The chemical problem at this site on bacterial thioredoxin is how to grip a surface made mostly of loops, where hydrophobic side chains lie beside acidic ones and exposed backbone groups. A binder must make up for the water it displaces from each polar group. The binder here is a nanobody, numbered sequentially rather than by an antibody scheme. All structures and binding outcomes are computed, not measured.

Target: MSNTVKVTDDTFKAEVLESDVPVIVDFWATWCGPCLQIAPILEELAGEYAGKVKIAKLDSDENPAITAAYGVVSIPTLNFYSGGELVKSIVGGRPKRILVEEIDALLS

Starting nanobody: QVQLQESGGGLVQPGGSLRLSCAASGSTSSILTMGWYRQAPGKQREQVATITSDGVIKYADSVKGRFTISRDNAKNTVYLQMNSLKPEDTAVYYCNAYWWDSPYIVSRSWGQGTQVTVSS

Predicted starting complex, target first:
């Protein structure tokens, strides 16, 4: 059972912008090595922060509208949303320690 | 950085054929995937066909059996052979490449687009 939530162009508003908790959206693709490297880290964090933050995954090849709307040209990109607004963007893979620091900062 | 230049678009009758070319330049040794997307007026850009540097190919269902993607790695050029063209294939066709920007980042480059018009 995956702890992360799949989102698409059609579900982004409801799952991300209208979420009651902050949302981290992982823009990824199946052929993207560094995207695949951080995927297990994101599953761990989604479980550890359950109820405090939602971690969503959006395939940037299959969902070009949202990808273009937020100007995502490099992947992986983690966009942090709170209250329906983009509040932070991290481009490139990061070790778990760095992602924990960023999530804790978001929640503080 | 990777730059892309498309060519080969034009006007063709239904049932006709066109061959699109896309030449990559710049940091071409870092390219992972090249492909073709298209955007019809009033519609979202959609994937048509992709090919990895080691030859793995994907096609959109709407073009399977009619379009063929191929790649010349020595020339860093990708081709799209479009056969049995239909009015529904009318769109601007964009070349796309994904390439290693760093060990942690893959970046996307787009060409300027080439118009394909299928009209009787």
């Amino acid at each position: 059972m995956s702890n992360t939530v799949k989102v698409t162009d059609d579900t982004f508003k409801a799952e991300v912008l209208e979420s009651d908790v902050p949302v981290i959206v992982d823009f990824w693709a199946t052929w993207c090595g560094p995207c695949l490297q951080i995927a297990p880290i994101l599953e761990e964090l989604a479980g550890e922060y359950a109820g405090k933050v939602k971690i969503a995954k959006l395939d940037s090849d299959e969902n070009p509208a949202i990808t273009a709307a937020y100007g995502v040209v490099s992947i992986p990109t983690l966009n942090f949303y709170s209250g329906g607004e983009l509040v932070k963007s991290i481009v490139g893979g990061r070790p778990k320690r760095i992602l924990v620091e960023e999530i804790d900062a978001l929640l503080s | 950085q990777v730059q892309l230049q498309e060519s080969g678009g034009g006007l063709v009758q239904p049932g006709g054929s066109l061959r699109l070319s896309c030449a990559a330049s710049g940091s071409t040794s870092s390219i992972l995937t090249m492909g073709w997307y298209r955007q019809a007026p009033g519609k979202q850009r959609e994937q048509v066909a992709t090919i990895t540097s080691d030859g793995v190919i994907k096609y959109a269902d709407s073009v399977k059996g009619r379009f063929t993607i191929s790649r010349d790695n020595a020339k860093n050029t990708v081709y799209l052979q479009m056969n049995s063209l239909k009015p529904e294939d009318t769109a601007v066709y964009y070349c796309n490449a994904y390439w290693w920007d760093s060990p942690y980042i893959v970046s996307r480059s787009w060409g300027q687009g080439t118009q394909v018009t299928v009209s009787s």

Initially, the binder's CDR3 loop pairs its backbone at Tyr104, Val106 and Arg108 with that of target Gly93, Ile75 and Val73. Each step starts from, and is compared with, the best design so far.

Q: Does Y98W+S107H, in CDR3, improve predicted binding?

A: Yes, greatly. Binder Trp98 keeps tyrosine's contacts with target Trp31, Ile75 and Asp61, and its larger ring also reaches Ser60. Binder His107, like serine, hydrogen-bonds to target Ser74. Broader packing may help, but neither substitution can be credited alone. Both carry forward.

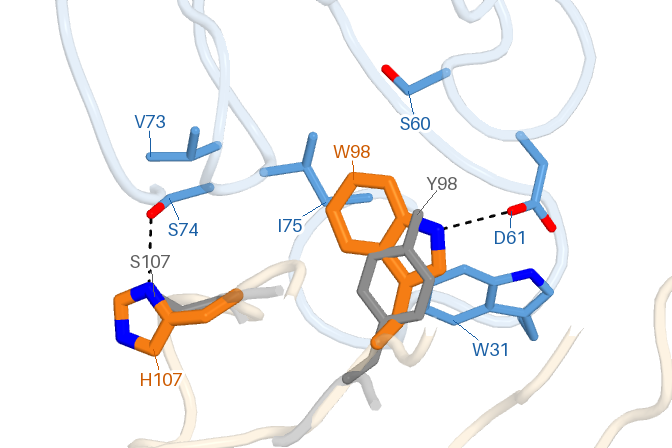
Y98W+S107H near target Trp31, Ser60, Asp61 and Ser74, with old side chains gray, new ones orange and target residues blue. Each close-up shows one of several predicted models, with close polar atoms joined by dashes; the description keeps to bonds found in a majority of the models.

Q: Can you tell me whether L32R+R108V affects modelled binding?

A: It doesn't appear to, and neither is kept. In CDR1, binder position 32 still touches target Trp31. Binder Val108 gives up arginine's salt bridge to target Asp61 and hydrogen bond to Ser60, but rests against Val73, which may compensate.

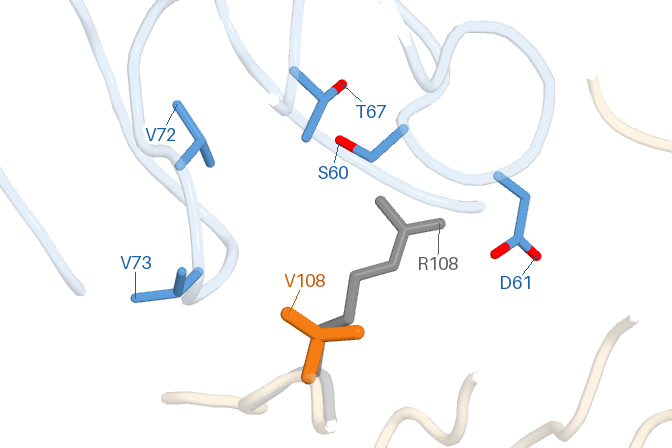
R108V near target Ser60, Asp61 and Val73.

Q: How does predicted affinity change with N96R+V106L?

A: It falls, so the pair is dropped. Binder Arg96 gains a salt bridge to target Asp61, while binder Leu106 trades target Pro34 for Cys32. The backbone bond to target Gly93 disappears, perhaps because the longer side chains displace CDR3.

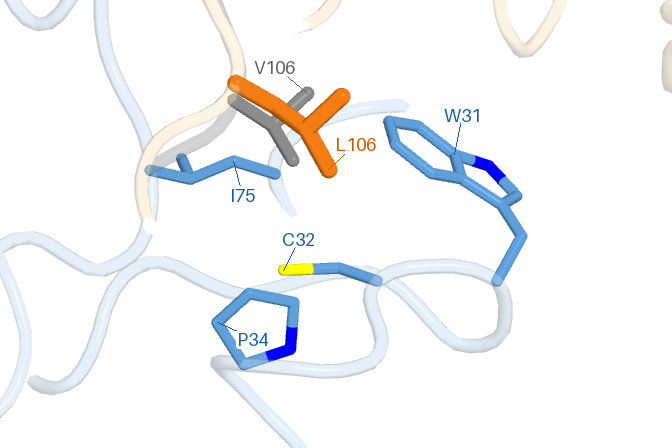
V106L near target Trp31, Cys32 and Pro34.

Q: Is T33N+V106P expected to improve binding?

A: No, predicted binding is much worse. Binder Asn33 still meets target Trp31, and binder Pro106 retains the backbone bond to target Ile75. However, hydrogen bonds from binder Gln47 to target Asp61 and from binder Tyr104 to target Gly93 are lost. Proline's rigidity may distort the loop.

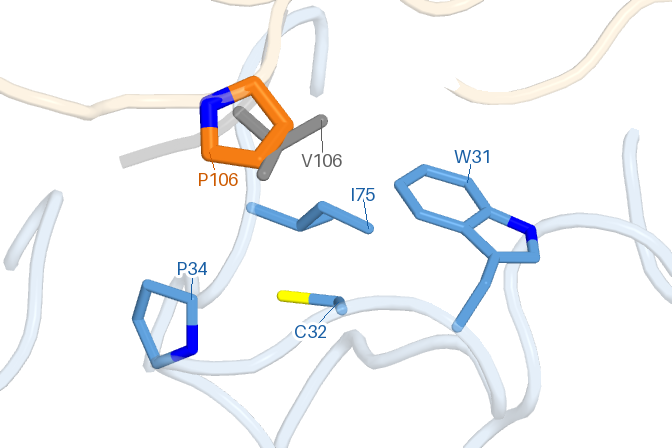
V106P near target Trp31, Cys32 and Ile75.

Q: Does W98Y+I105G affect modelled binding?

A: It seems to: modelled binding weakens sharply, and no reliable pose emerges. Glycine removes the side chain that lay against target Ser74 and Val91 and may loosen CDR3, while tyrosine offers a smaller ring.

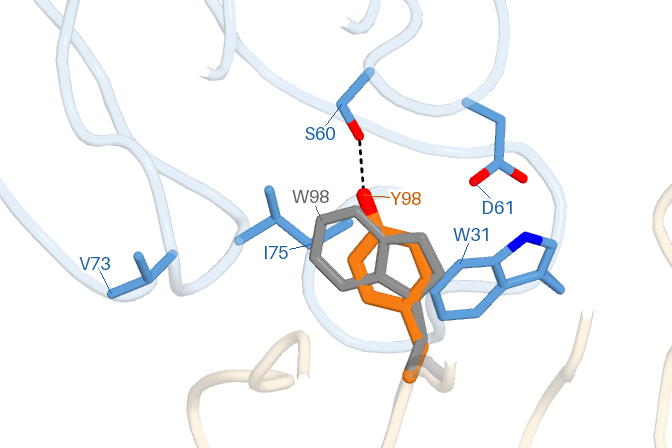
W98Y near target Trp31, Asp61 and Ile75.

Q: What happens to predicted affinity with L32P+Y104K+I105L+R108G?

A: It drops steeply, leaving the binder's placement uncertain. Glycine cannot replace binder Arg108's salt bridge to target Asp61, and proline may reshape CDR1, but any of the four could be responsible.

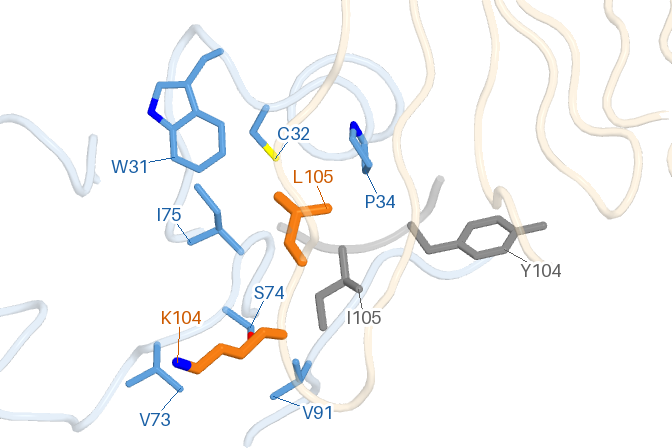
Y104K+I105L near target Pro34, Ser74 and Val91.

Q: Does T28V+T33R+W98Y+H107G improve computed binding?

A: No, it is computed to be far worse, with no dependable structure. Binder Thr33 and Trp98 both touched target Trp31, and binder His107 bonded to target Ser74, so several supports may be disturbed together.

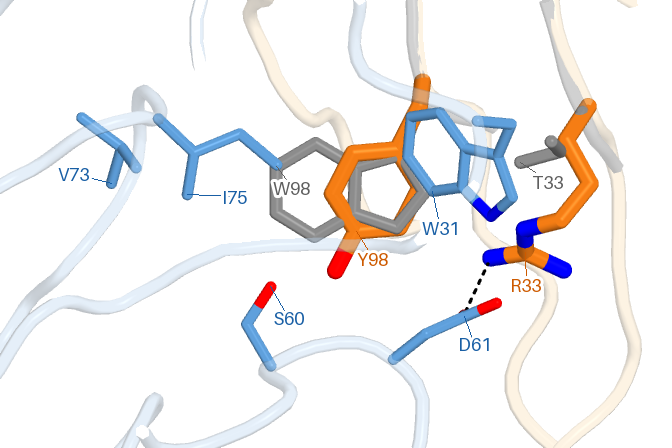
T33R+W98Y near target Trp31, Ser60 and Asp61.

Q: Can you say whether I105M+R108Y alters predicted binding?

A: It seems to: predicted binding is much weaker, and the new contacts are uncertain. Methionine lacks isoleucine's branching beside target Val91, and tyrosine's rigid, uncharged ring may fit poorly near target Asp61 and Val73.

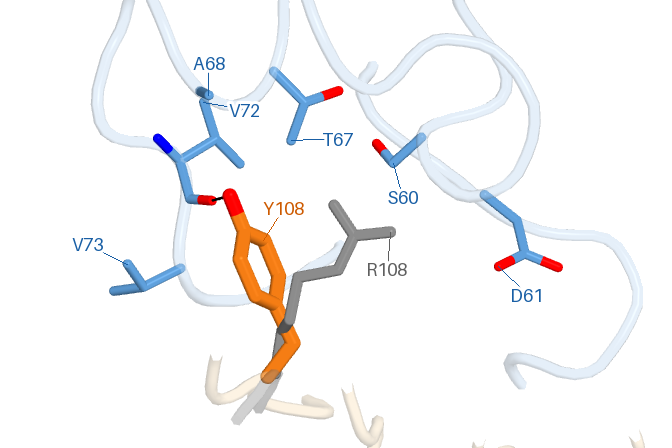
R108Y near target Asp61, Val72 and Val73.

Q: How does predicted affinity respond to W98N+I105F?

A: It falls a long way, with no trustworthy pose. Small, polar asparagine probably cannot cover target Trp31 and Ile75 as tryptophan did, and phenylalanine may crowd target Val91.

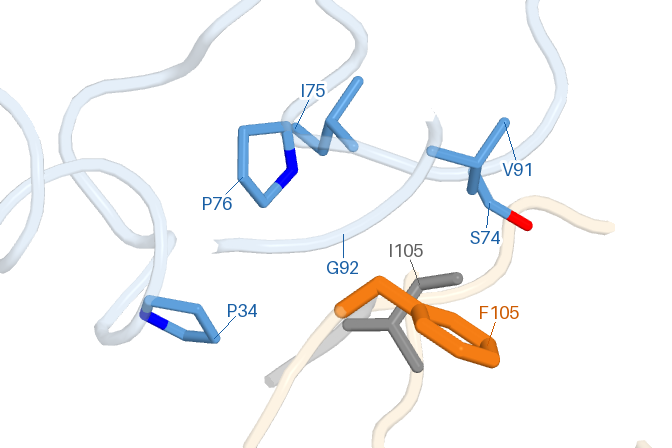
I105F near target Ser74, Val91 and Gly92.

Q: Does T28I+R108M improve predicted binding?

A: Yes, and both carry forward. Binder position 28 makes no lasting contact before or after. Binder Met108 loses the salt bridge to target Asp61 but keeps its backbone bond to Val73 and now nestles against that residue. Binder Val106 adds packing against target Cys32 and Ile75. A flexible, nonpolar chain seems to suit this hydrophobic patch.

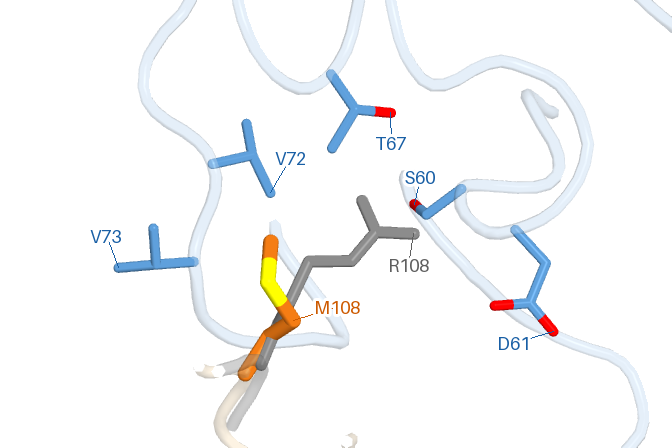
R108M near target Asp61, Val72 and Val73.

Q: Does I28T+W98Y make a difference to modelled binding?

A: It doesn't appear to, so binder Ile28 and Trp98 stay. Binder Tyr98 loses the hydrogen bond to target Asp61 but still covers Trp31 and Ile75, while binder Met108 reaches target Thr67 and Val72. Since the previous gain survives without Ile28, it probably comes from methionine.

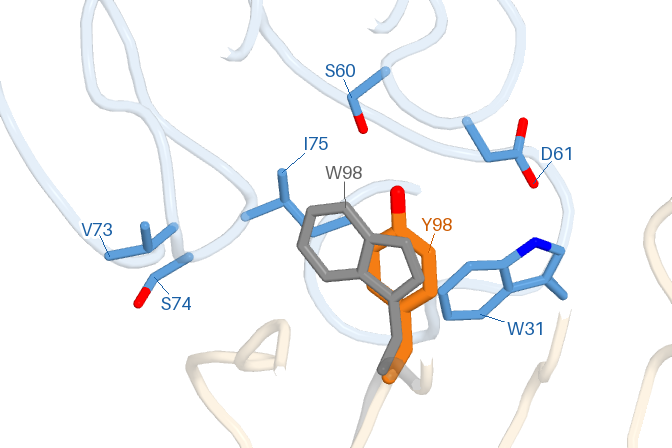
W98Y near target Trp31, Asp61 and Ile75.

Q: What change in predicted affinity follows S29F+T33D+W100S+H107R?

A: It rises, and all four carry forward. Binder Phe29, Asp33 and Ser100 make no persistent contact, and binder Arg107 only grazes target Val73 and Ser74, losing histidine's hydrogen bond. The pose shifts: CDR1 leaves target Trp31, while framework Tyr37, Gln44 and Arg45 gain hydrogen bonds to target Trp31, Asn63 and Ser60, respectively. This may explain the gain, though the substitution responsible is unknown.

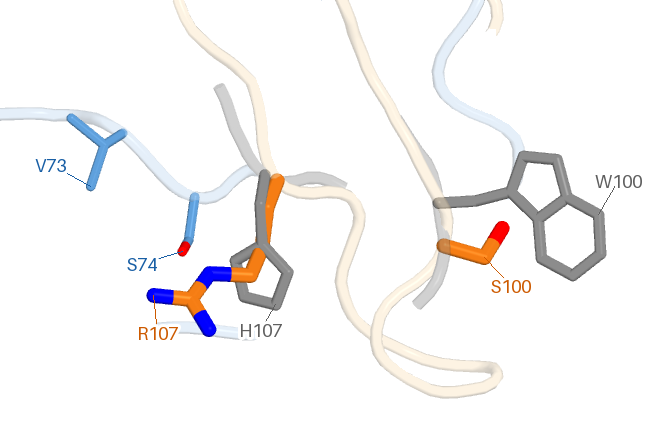
W100S+H107R with target Val73 and Ser74.

Q: Is W98M+P103K predicted to improve binding?

A: No, the prediction is far worse, without a settled pose. Methionine removes the aromatic ring against target Trp31. Binder Pro103 only brushed target Pro34 and Gln37, but its stiffness may have shaped CDR3.

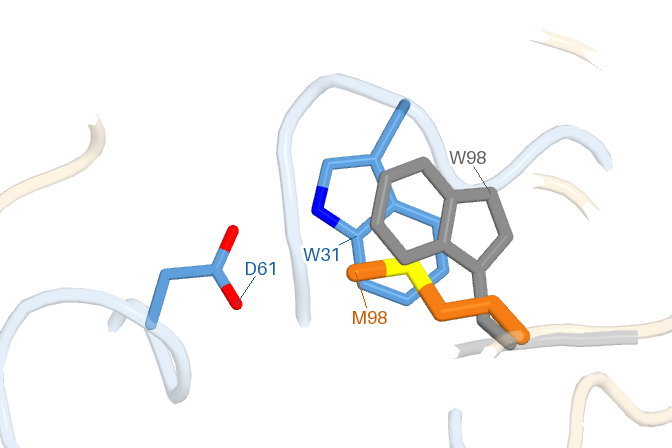
W98M near target Trp31 and Asp61.

Q: Can you tell me whether W98Y+M108A affects computed binding?

A: It seems to: computed binding weakens greatly. Binder Tyr98 still touches target Trp31 and adds a hydrogen bond to Asp61. Binder Ala108 keeps its backbone bond but loses methionine's packing against target Trp31, Val72, Val73 and Ile75. That loss is the likelier cause, since tyrosine was tolerated earlier, albeit in another pose.

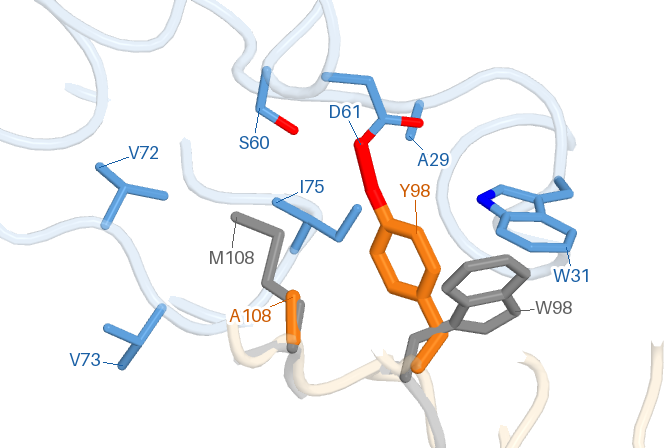
W98Y+M108A near target Trp31, Val72, Val73 and Ile75.

Q: Where does predicted affinity go with N96D+P103K+I105Y+R107G?

A: Sharply down, with no reliable placement. Binder Asp96 might repel target Asp61, binder Tyr105 might crowd target Val91 and Gly92, and the other substitutions could slacken the loop.

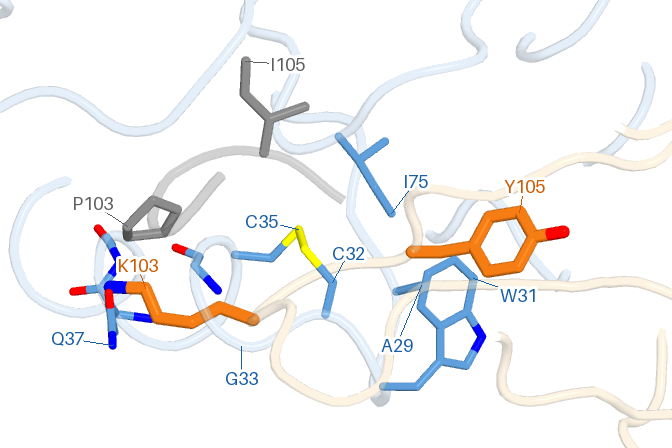
P103K+I105Y, overlaid on the earlier design's pose, near target Pro34, Gln37 and Ile75.

Q: Does Y104H+V106F improve modelled binding?

A: No, modelled binding is far worse and the pose unresolved. Both positions supplied backbone bonds, to target Gly93 and Ile75. Phenylalanine may be too large for valine's place against target Trp31, Cys32 and Pro34.

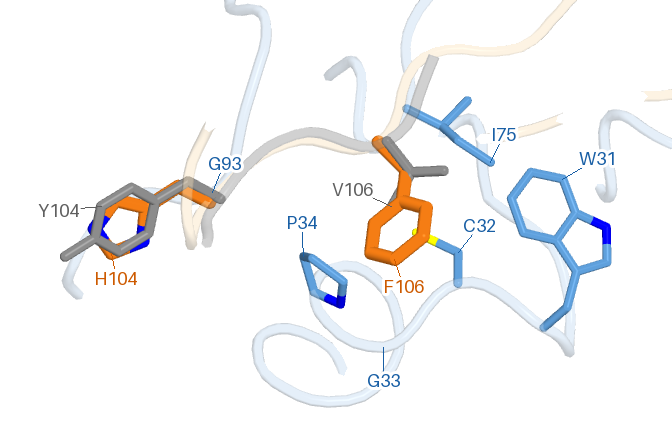
Y104H+V106F near target Trp31, Pro34, Ile75 and Gly93.

Q: How does W98Y+M108D change predicted affinity?

A: It falls heavily, and no credible pose forms. Aspartate would put a short, charged side chain where methionine met target Trp31, Val72, Val73 and Ile75, probably sacrificing packing and making water costly to remove.

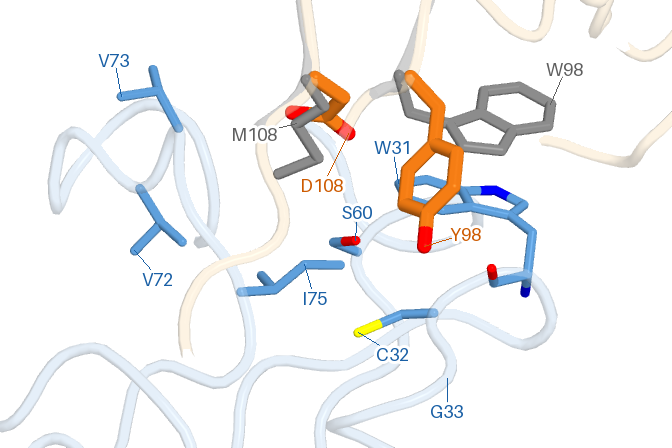
W98Y+M108D, overlaid on the earlier design's pose, near target Trp31, Val72 and Val73.

Q: Which design is best overall?

A: The one carrying T28I+S29F+T33D+Y98W+W100S+S107R+R108M. It is predicted to bind far better than the starting nanobody, with a confidently modelled interface.

Final nanobody: QVQLQESGGGLVQPGGSLRLSCAASGSIFSILDMGWYRQAPGKQREQVATITSDGVIKYADSVKGRFTISRDNAKNTVYLQMNSLKPEDTAVYYCNAWWSDSPYIVRMSWGQGTQVTVSS

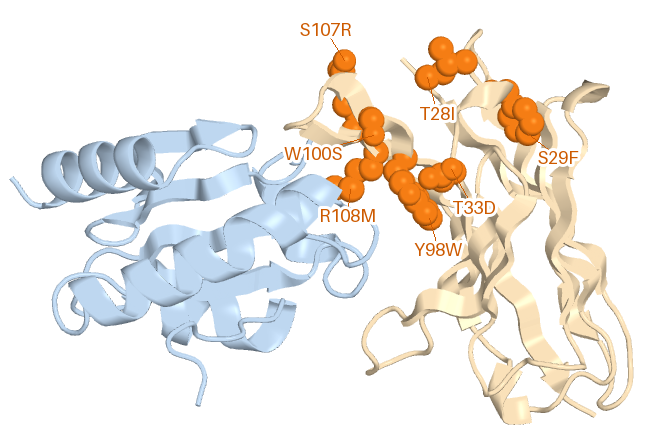
The final complex, with the target pale blue, the binder pale orange and side chains that differ from the start as orange spheres.

Q: What does this target want from a binder?

A: The predictions favor a CDR3 whose backbone at positions 104, 106 and 108 pairs with target Gly93, Ile75 and Val73, surrounded by hydrophobic packing. On the binder, that means an aromatic ring at 98 against target Trp31, isoleucine at 105, compact valine at 106 and flexible, nonpolar methionine at 108. Polar framework residues Tyr37, Gln44 and Arg45 meet the target's acidic stretch from Ser60 to Asn63.

The predictions disfavor nonaromatic residues at binder position 98, glycine or aromatic rings at 105, proline or bulkier residues at 106, and tiny, acidic or aromatic residues at 108. These preferences are inferred from combined substitutions, but overall, close nonpolar fit and intact backbone pairing appear to matter more than a salt bridge to target Asp61.